# Shaping a nanobody against a DUF1292 domain

An isoleucine stands just beyond an acidic turn on this target, the DUF1292 domain-containing protein from Eubacteriales. It lies on a β-strand among other hydrophobic side chains, so the site offers a greasy patch with a negatively charged rim.

Target sequence: MEEYEVIRIPVSDGTEKEFAIMDTFTVEEKHYMAVSLIEEDEIQEGVYLYRYRDAEDGDIVVEQITEPAEYKRVSRAYEAR

The binder is a 118-residue nanobody, numbered sequentially rather than by an antibody scheme.

Starting design: QVQLVESGGGLVQAGGSLRLSCAASGSAFRSLRFGWYRQAPGKQRDFLAVINILGGTKYADSVKGRFTISRDNAKNTAYLQMNSLKVEDTAVYYCAARETGSSDETYWGQGTQVTVSS

Structure prediction before any mutation:
């Protein structure tokens, strides 16, 4: 496995999954990350986009991008990188 | 489990500099965020600085501009560069680590003594 930063994110089934952070970038003053699922120590195909912000204790809080227009805009920005 | 070992403490004259190291061993260093704290005798442990997995930092007002936290993922080590040291910086300095994306357990080192003489 390449050396990527790893973050744990709660997913819809109530569990936490590990994701490799493939990229970070800014669109219209908001912070985003592109992540890929890690299973059995292998980075899986596919990229998910999340908004993130820094928390008070130095944690990183990820938020789903629920607005379709925002997701499309951020996806285009990621693809241009 | 994550084990943290601080080093680099010692005696230094006021106005001097020290660099503390915090070597992490155990699982998944890359998922950790690191913090530095200090505790003088008879006082509560004070927050100094934190660095996240993306390199973002925050500092306590009392050390801003004098202390710099950093990390070297290849060496599994976090650092605290302390410049312009003052007698009131005398304390035991502790490294702390937590998993990113979860507010679970805080791992603590044993501490390293820093003594600043006038």
């Amino acid at each position: 496995m390449e050396e990527y930063e790893v973050i744990r994110i709660p997913v819809s089934d109530g569990t936490e999954k590990e994701f490799a952070i493939m990229d970070t970038f800014t669109v219209e003053e908001k912070h985003y990350m592109a992540v890929s699922l890690i299973e059995e120590d292998e980075i899986q195909e596919g990229v998910y986009l999340y908004r993130y912000r820094d928390a008070e204790d130095g944690d990183i809080v990820v938020e789903q991008i629920t607005e379709p227009a925002e997701y499309k805009r951020v996806s285009r920005a990621y693809e241009a990188r | 489990q994550v084990q943290l070992v601080e080093s680099g403490g010692g005696l230094v004259q006021a106005g001097g500099s020290l660099r503390l190291s915090c070597a992490a061993s155990g699982s998944a260093f890359r998922s950790l965020r690191f913090g530095w704290y200090r505790q003088a005798p008879g006082k509560q442990r004070d927050f100094l600085a934190v660095i996240n997995i993306l390199g973002g930092t925050k500092y306590a007002d009392s050390v801003k501009g004098r202390f710099t936290i950093s990390r070297d993922n290849a060496k599994n080590t976090a650092y605290l560069q302390m410049n312009s040291l003052k007698v009131e910086d005398t304390a035991v300095y502790y490294c702390a680590a937590r998993e990113t994306g979860s507010s679970d357990e805080t791992y603590w080192g044993q501490g390293t003594q820093v003594t600043v003489s006038s």

Every structure and outcome here comes from a predictive model, and no binding has been measured.

At the outset, the nanobody's CDR2 and CDR3 converge on that isoleucine, the target's Ile60. Its Arg33 and Arg98 face the turn, target Asp57 to Asp59, while its Arg30 reaches the target's N-terminal glutamates. Each mutant is built on the best design so far, the incumbent, and compared with it.

## L54A

Leu54 in CDR2 rests against the target's Ile21, Thr24, Tyr52 and Ile60. With alanine there, the mutant ranks worse. The model can no longer place the nanobody reliably, probably because a methyl group leaves most of this hydrophobic patch uncovered.

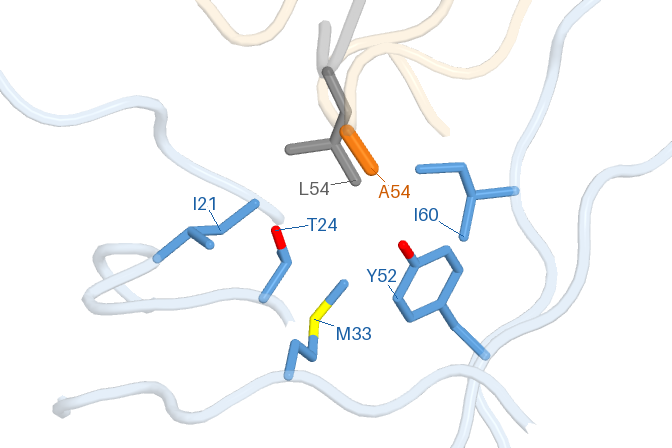
L54A near target Ile21, Thr24, Tyr52 and Ile60, with the old side chain gray, the new one orange and target residues blue. Dashes in these pictures mark polar contacts in a single prediction; the text follows the consensus of the predictions, so the two can differ.

## R98K, T100L and G101F

In CDR3, Arg98 forms a salt bridge with target Asp57, Thr100 lies against target Ile7 and Ile60, and Gly101 hydrogen-bonds through its backbone to target Asp59. Changing all three is predicted to be severely damaging. No dependable complex emerges. Two bulkier side chains may crowd the loop, or lysine may be a poorer partner for the aspartate; the effects cannot be separated.

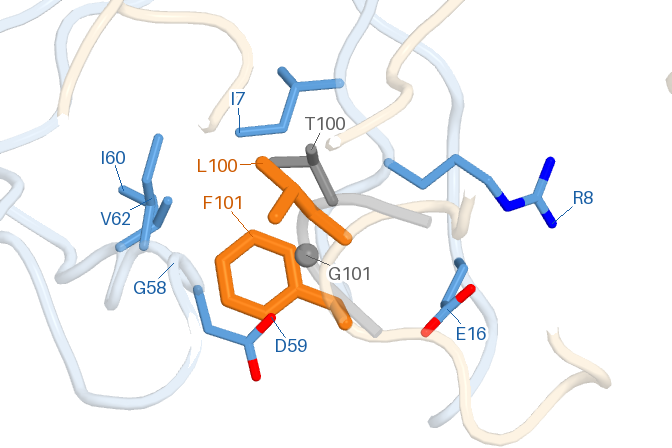
G101F and T100L beside target Ile7, Arg8, Asp59 and Ile60.

## G101D

Here Gly101, with its backbone bond to target Asp59, changes alone. Aspartate brings a predicted loss. The binding mode becomes uncertain, plausibly because another carboxylate is unwelcome beside the acidic turn.

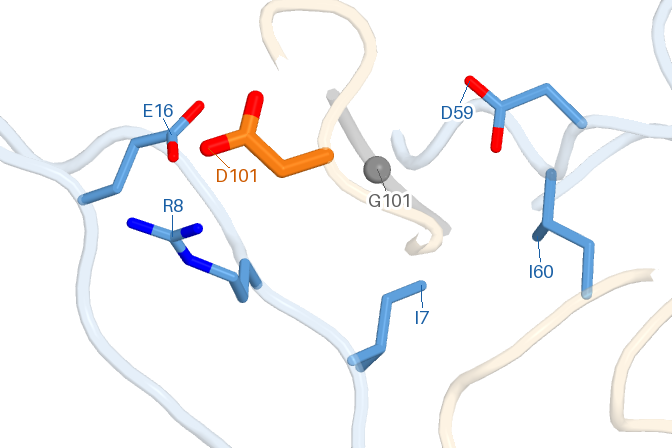
G101D laid onto the earlier design's pose, near target Arg8, Glu16, Asp59 and Ile60.

## S31N, T100L and G101V

Ser31 in CDR1 only grazes target Val6, while Thr100 and Gly101 hold CDR3 against target Ile7, Ile60 and Asp59. This mutant ranks far lower and has no convincing docked arrangement. Branched hydrophobic side chains may fit this stretch of CDR3 badly, but T100L is shared with the earlier triple mutant, so valine cannot be singled out.

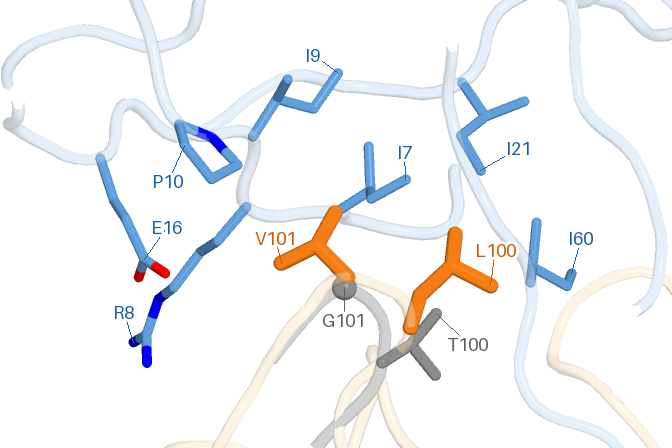
G101V and T100L near target Ile7, Arg8, Pro10 and Ile60.

## L54S

Serine replaces the CDR2 leucine that covers target Ile21, Thr24, Tyr52 and Ile60. This is predicted to diminish binding sharply. As with alanine, the model finds no trustworthy placement. The larger penalty suggests that a polar hydroxyl on a nonpolar patch compounds the loss of bulk.

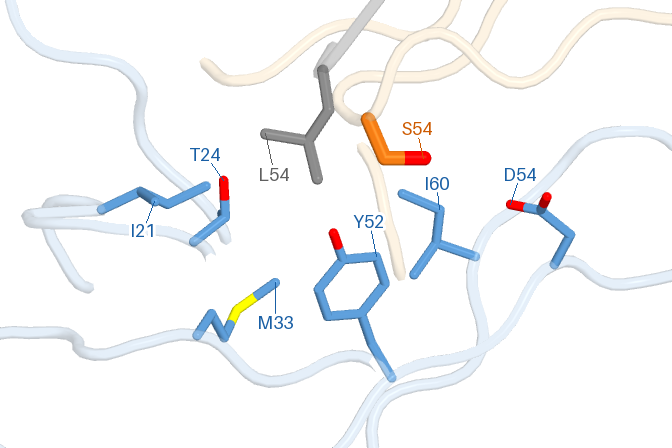
L54S facing target Ile21, Thr24, Tyr52 and Ile60.

## R33Y, V50Y and N52T

Arg33 in CDR1 pairs with target Asp57 and Asp59 and also bonds to the Asp57 backbone. In CDR2, Val50 touches target Asp57 and Gly58, and Asn52 bonds to target Asp54 while leaning on Ile60. Together the changes give a large predicted loss, and the complex is left undefined. Trading a positive charge for two bulky rings probably suits the acidic turn poorly, though no single change is isolated.

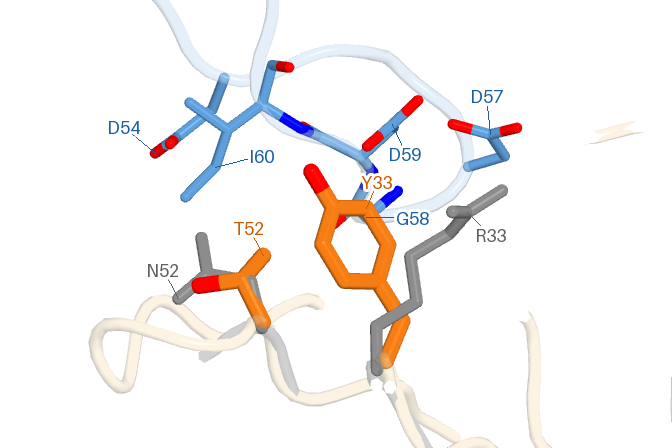
R33Y and N52T laid onto the earlier design's pose, beside target Asp54, Asp57, Asp59 and Ile60.

## A28T, K58Y and G101N

Ala28 in CDR1 has no lasting contact, Lys58 in CDR2 bonds to the backbone of target Ala55, and Gly101 has its single bond to target Asp59. The combination is predicted to be advantageous, and all three changes enter the incumbent.

Thr28 now touches target Val6, and Tyr58 bonds to target Asp54 and lies over Gly58. Asn101 keeps the Asp59 bond, meets target Ile7 and Val62, bonds to the backbones of target Arg8 and Val62, and pairs main chain to main chain with Ile60. A neutral amide can both donate and accept hydrogen bonds, which should suit exposed strand backbone. That is an attractive explanation, but the credit belongs to the set.

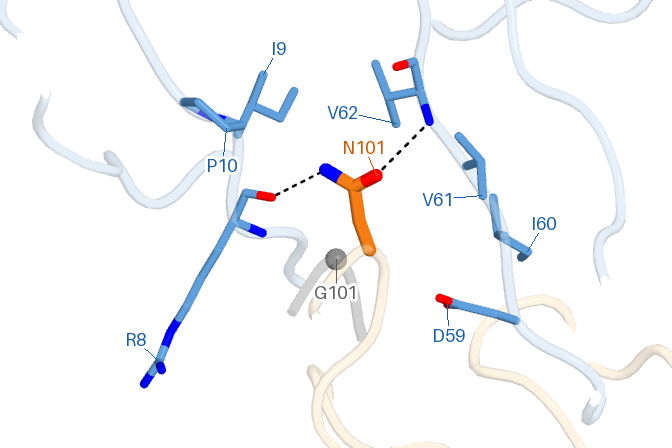
G101N among target Arg8, Asp59, Ile60 and Val62.

## L54P, Y58V and T100D

In the new incumbent, Leu54 contacts target Thr24, Tyr52 and Ile60, Tyr58 meets target Asp54 and Gly58, and Thr100 sits on target Ile7 and Ile60. The mutant ranks far worse, and its position on the target is unresolved. Proline may distort CDR2 and shorten its reach, while aspartate would put charge against two isoleucines. Either could account for the result.

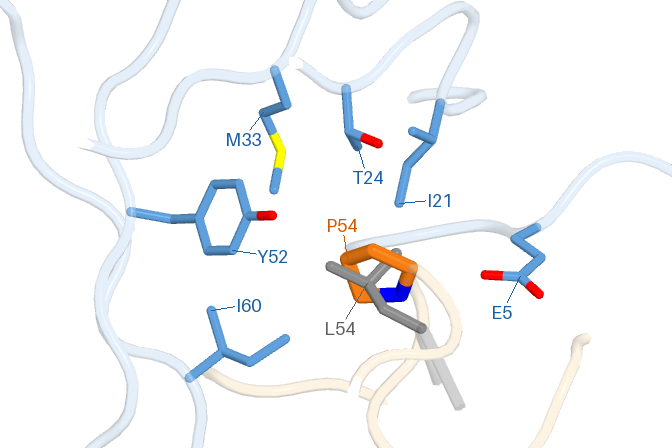
L54P near target Ile21, Thr24, Tyr52 and Ile60.

## N52D

The nanobody's Asn52 leans on target Ile60. Converting its amide to a carboxylate is predicted to be highly damaging. The model loses confidence in the docking although the side chain's shape hardly changes. Charge is the likely cause, since the new aspartate would sit between a hydrophobic residue and target Asp54.

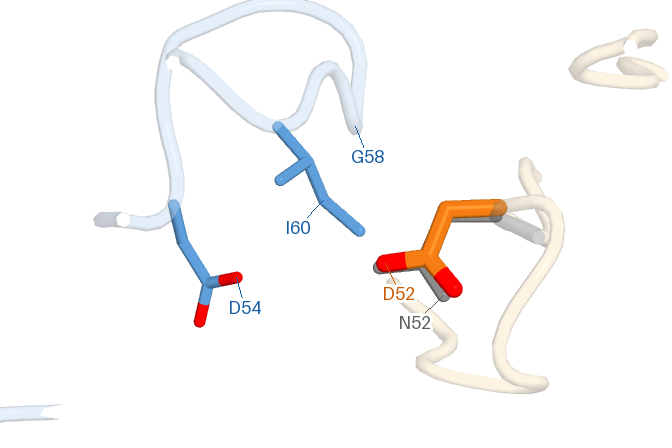
N52D laid onto the earlier design's pose, with target Asp54, Gly58 and Ile60.

## I53F

Ile53 in CDR2 brushes target Glu5, Val6, Ile7, Ile21 and Ile60. Phenylalanine ranks lower. Its ring makes firmer contact with target Glu5, Ile21 and Ile60, but CDR1 rearranges: Arg30 loses its salt bridge to target Glu5, and the backbone bond to target Val6 passes from Arg30 to Ser31. The ring seems to gain its packing at the neighbouring loop's expense.

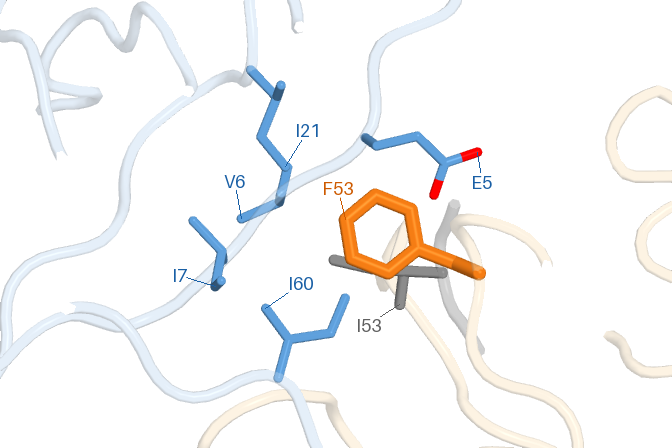
I53F beside target Glu5, Ile7, Ile21 and Ile60.

## Y58K, E99D and D104L

Tyr58 meets target Asp54 and Gly58. In CDR3, Glu99 pairs with target Arg8, and Asp104 has no regular partner. These changes are predicted to diminish binding. Lys58 touches target Glu56 instead, Asp99 keeps the Arg8 pairing, and Leu104 stays free. Meanwhile the nanobody's Arg33 loses its salt bridge to target Asp57 and its Arg98 gains one to Asp59. The contacts point to no single culprit.

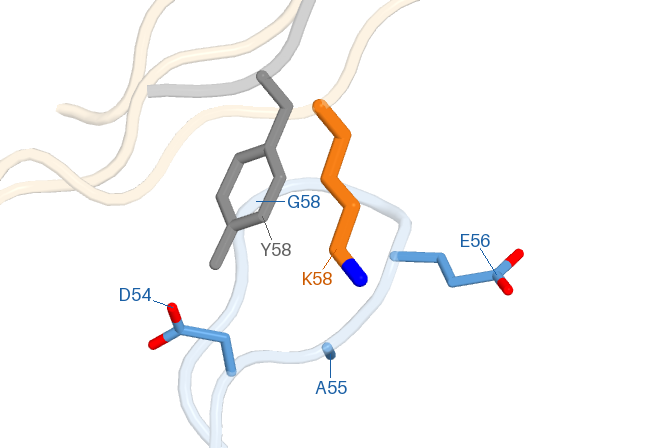
Y58K near target Asp54, Ala55, Glu56 and Gly58.

## F34L

Phe34, at the end of CDR1, makes no sustained contact with the target. Leucine gives a predicted gain and is carried forward. It stays clear of the target too, although Ile53 picks up target Glu5 and Asn101 lets go of target Val62. This position usually faces a nanobody's core, so the loops may be seated differently, but the contacts do not explain the gain.

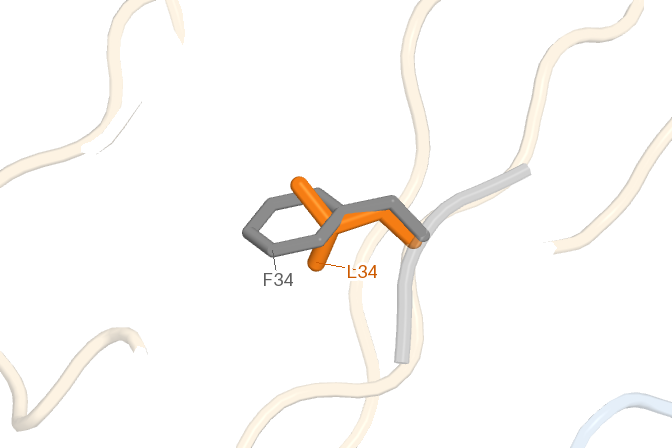
F34L, with no target residue close enough to draw.

## R30W

Arg30 in CDR1 lies along target Glu3 and Glu5, forms a salt bridge with Glu5, and bonds backbone to backbone with target Val6. The tryptophan mutant ranks worse. It keeps the backbone bond and spreads across target Glu3, Tyr4 and Glu5, but the salt bridge goes, as does the bond from framework Asn73 to Glu5. Extra surface apparently cannot replace those polar interactions.

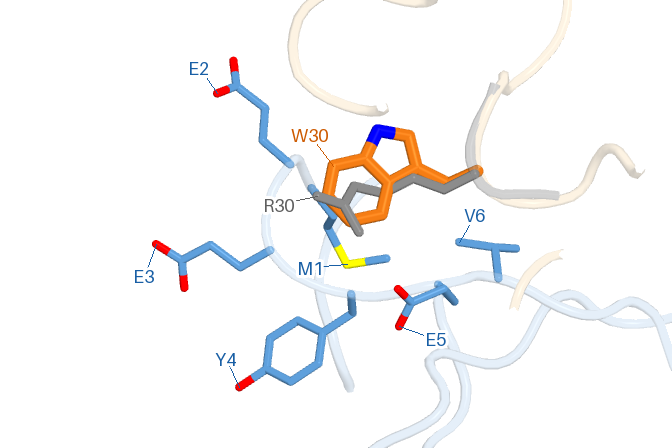
R30W alongside target Glu3, Tyr4, Glu5 and Val6.

## T100S

Thr100 now rests on target Ile7. Removing its methyl group is predicted to be damaging. Serine loses that contact and only skims target Arg8 and Ile60, suggesting that the methyl provides useful hydrophobic packing.

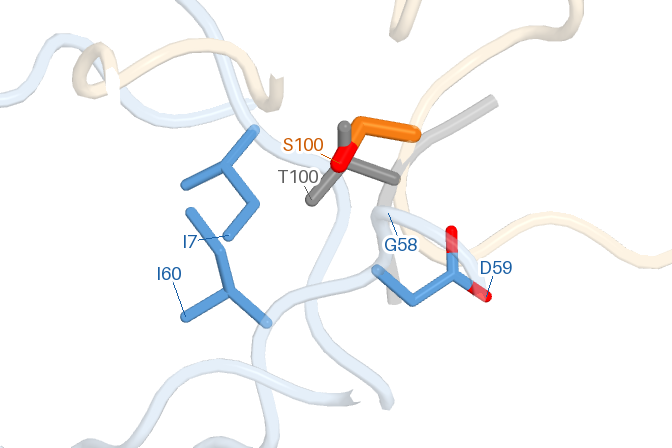
T100S near target Ile7, Asp59 and Ile60.

## Y58G

In this incumbent, the nanobody's Tyr58 lies against target Glu56. Glycine is predicted to be tolerated, ranking about level, and tyrosine stays. The position loses its contact and Arg30 loses its Glu5 salt bridge, while Arg30 and Asn101 gain hydrogen bonds to the target backbone. These shifts may offset each other, and the ring itself appears dispensable.

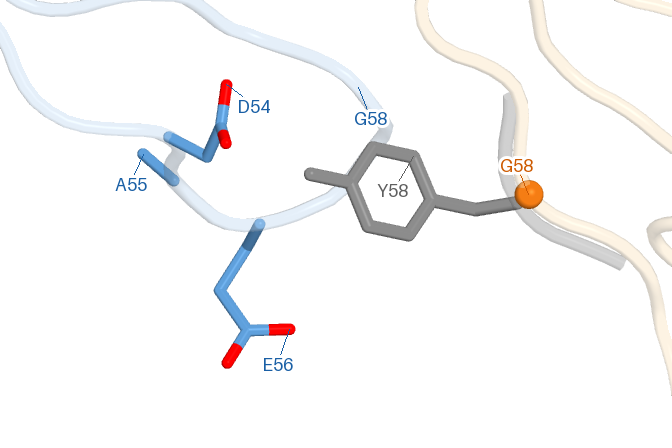
Y58G near target Asp54, Glu56 and Gly58.

## T106I

Thr106, late in CDR3, has no persistent target contact. Isoleucine ranks higher and joins the incumbent. It does not engage the target either, but Asn52 gains a bond to the backbone of target Gly58, Tyr58 settles on that glycine, and Asn101 regains its main-chain pairing with target Ile60. A few packing contacts elsewhere are lost. Isoleucine favours extended backbone and may steady CDR3, though any such effect is indirect.

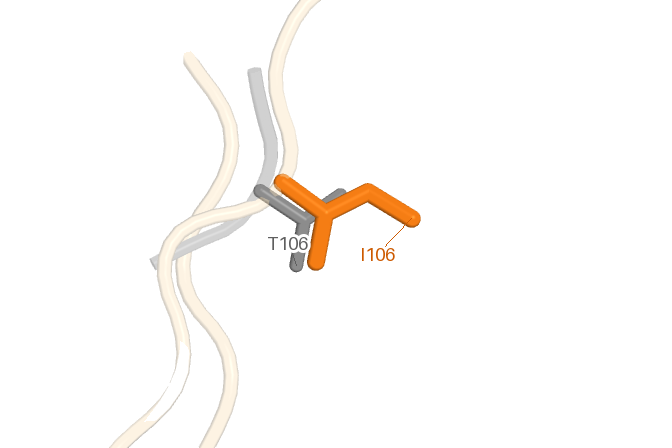
T106I, with no target residue near enough to show.

## E99G

Glu99 now only flanks target Arg8 and Asp59. Glycine produces a large predicted loss. The position has no contact left; Thr28 and Arg30 lose their hold on target Val6, and Asn52 switches its bond from target Gly58 to Asp54. The glutamate's light contacts hardly explain so much, and glycine may instead make CDR3 too flexible.

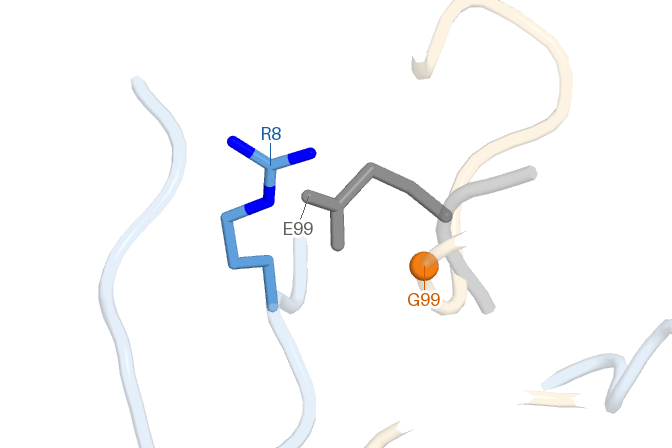
E99G near target Arg8.

## Y58R

The nanobody's Tyr58 sits over target Gly58. Arginine leaves the ranking essentially unchanged and is not adopted. It lies along target Glu56 and bonds to its backbone. Arg33 swaps a backbone bond for a salt bridge at target Asp57, while Val50 and Asn52 each lose a contact with the turn. As with glycine, the position seems permissive.

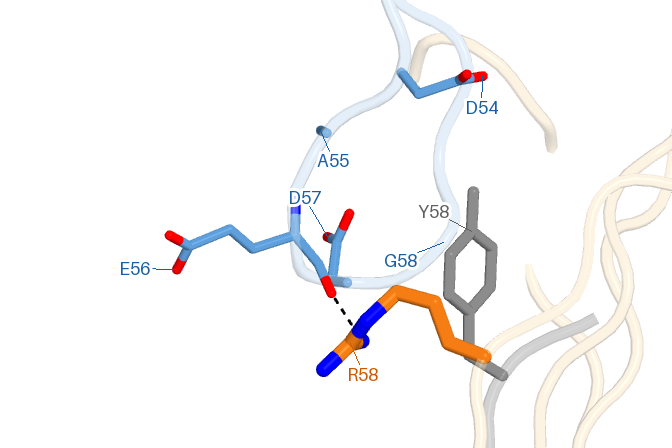
Y58R beside target Asp54, Glu56, Asp57 and Gly58.

## What this target asks of a binder

The best design is the T106I mutant, which also carries A28T, F34L, K58Y and G101N. It ranks far better than the start, with moderate confidence in its predicted interface.

Final design: QVQLVESGGGLVQAGGSLRLSCAASGSTFRSLRLGWYRQAPGKQRDFLAVINILGGTYYADSVKGRFTISRDNAKNTAYLQMNSLKVEDTAVYYCAARETNSSDEIYWGQGTQVTVSS

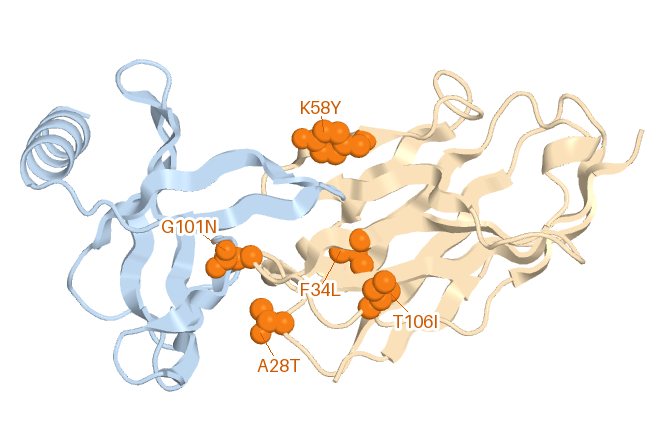
The final complex, with the target pale blue, the nanobody pale orange and side chains that differ from the start as orange spheres.

The predictions favor compact hydrophobic cover around the target's Ile60. Nanobody position 54 wants leucine's bulk against target Thr24, Tyr52 and Ile60, and position 100 wants threonine's methyl on target Ile7. Neutral amides at binder positions 52 and 101 bond to exposed target backbone, although Asn101 was introduced only in combination.

Around this core, the favored design meets acid with arginine: binder Arg30 pairs with target Glu5, Arg33 with Asp59, and Arg98 with Asp57. Of these, only Arg30 was changed alone. Binder position 58 accepts very different side chains, while Leu34 and Ile106 are predicted to help without touching the target.

In the binder, the predictions argue against aspartate at 52 or 101, small residues at 54, serine at 100, glycine at 99, and aromatic rings at 30 or 53, where added packing comes at the cost of polar contacts.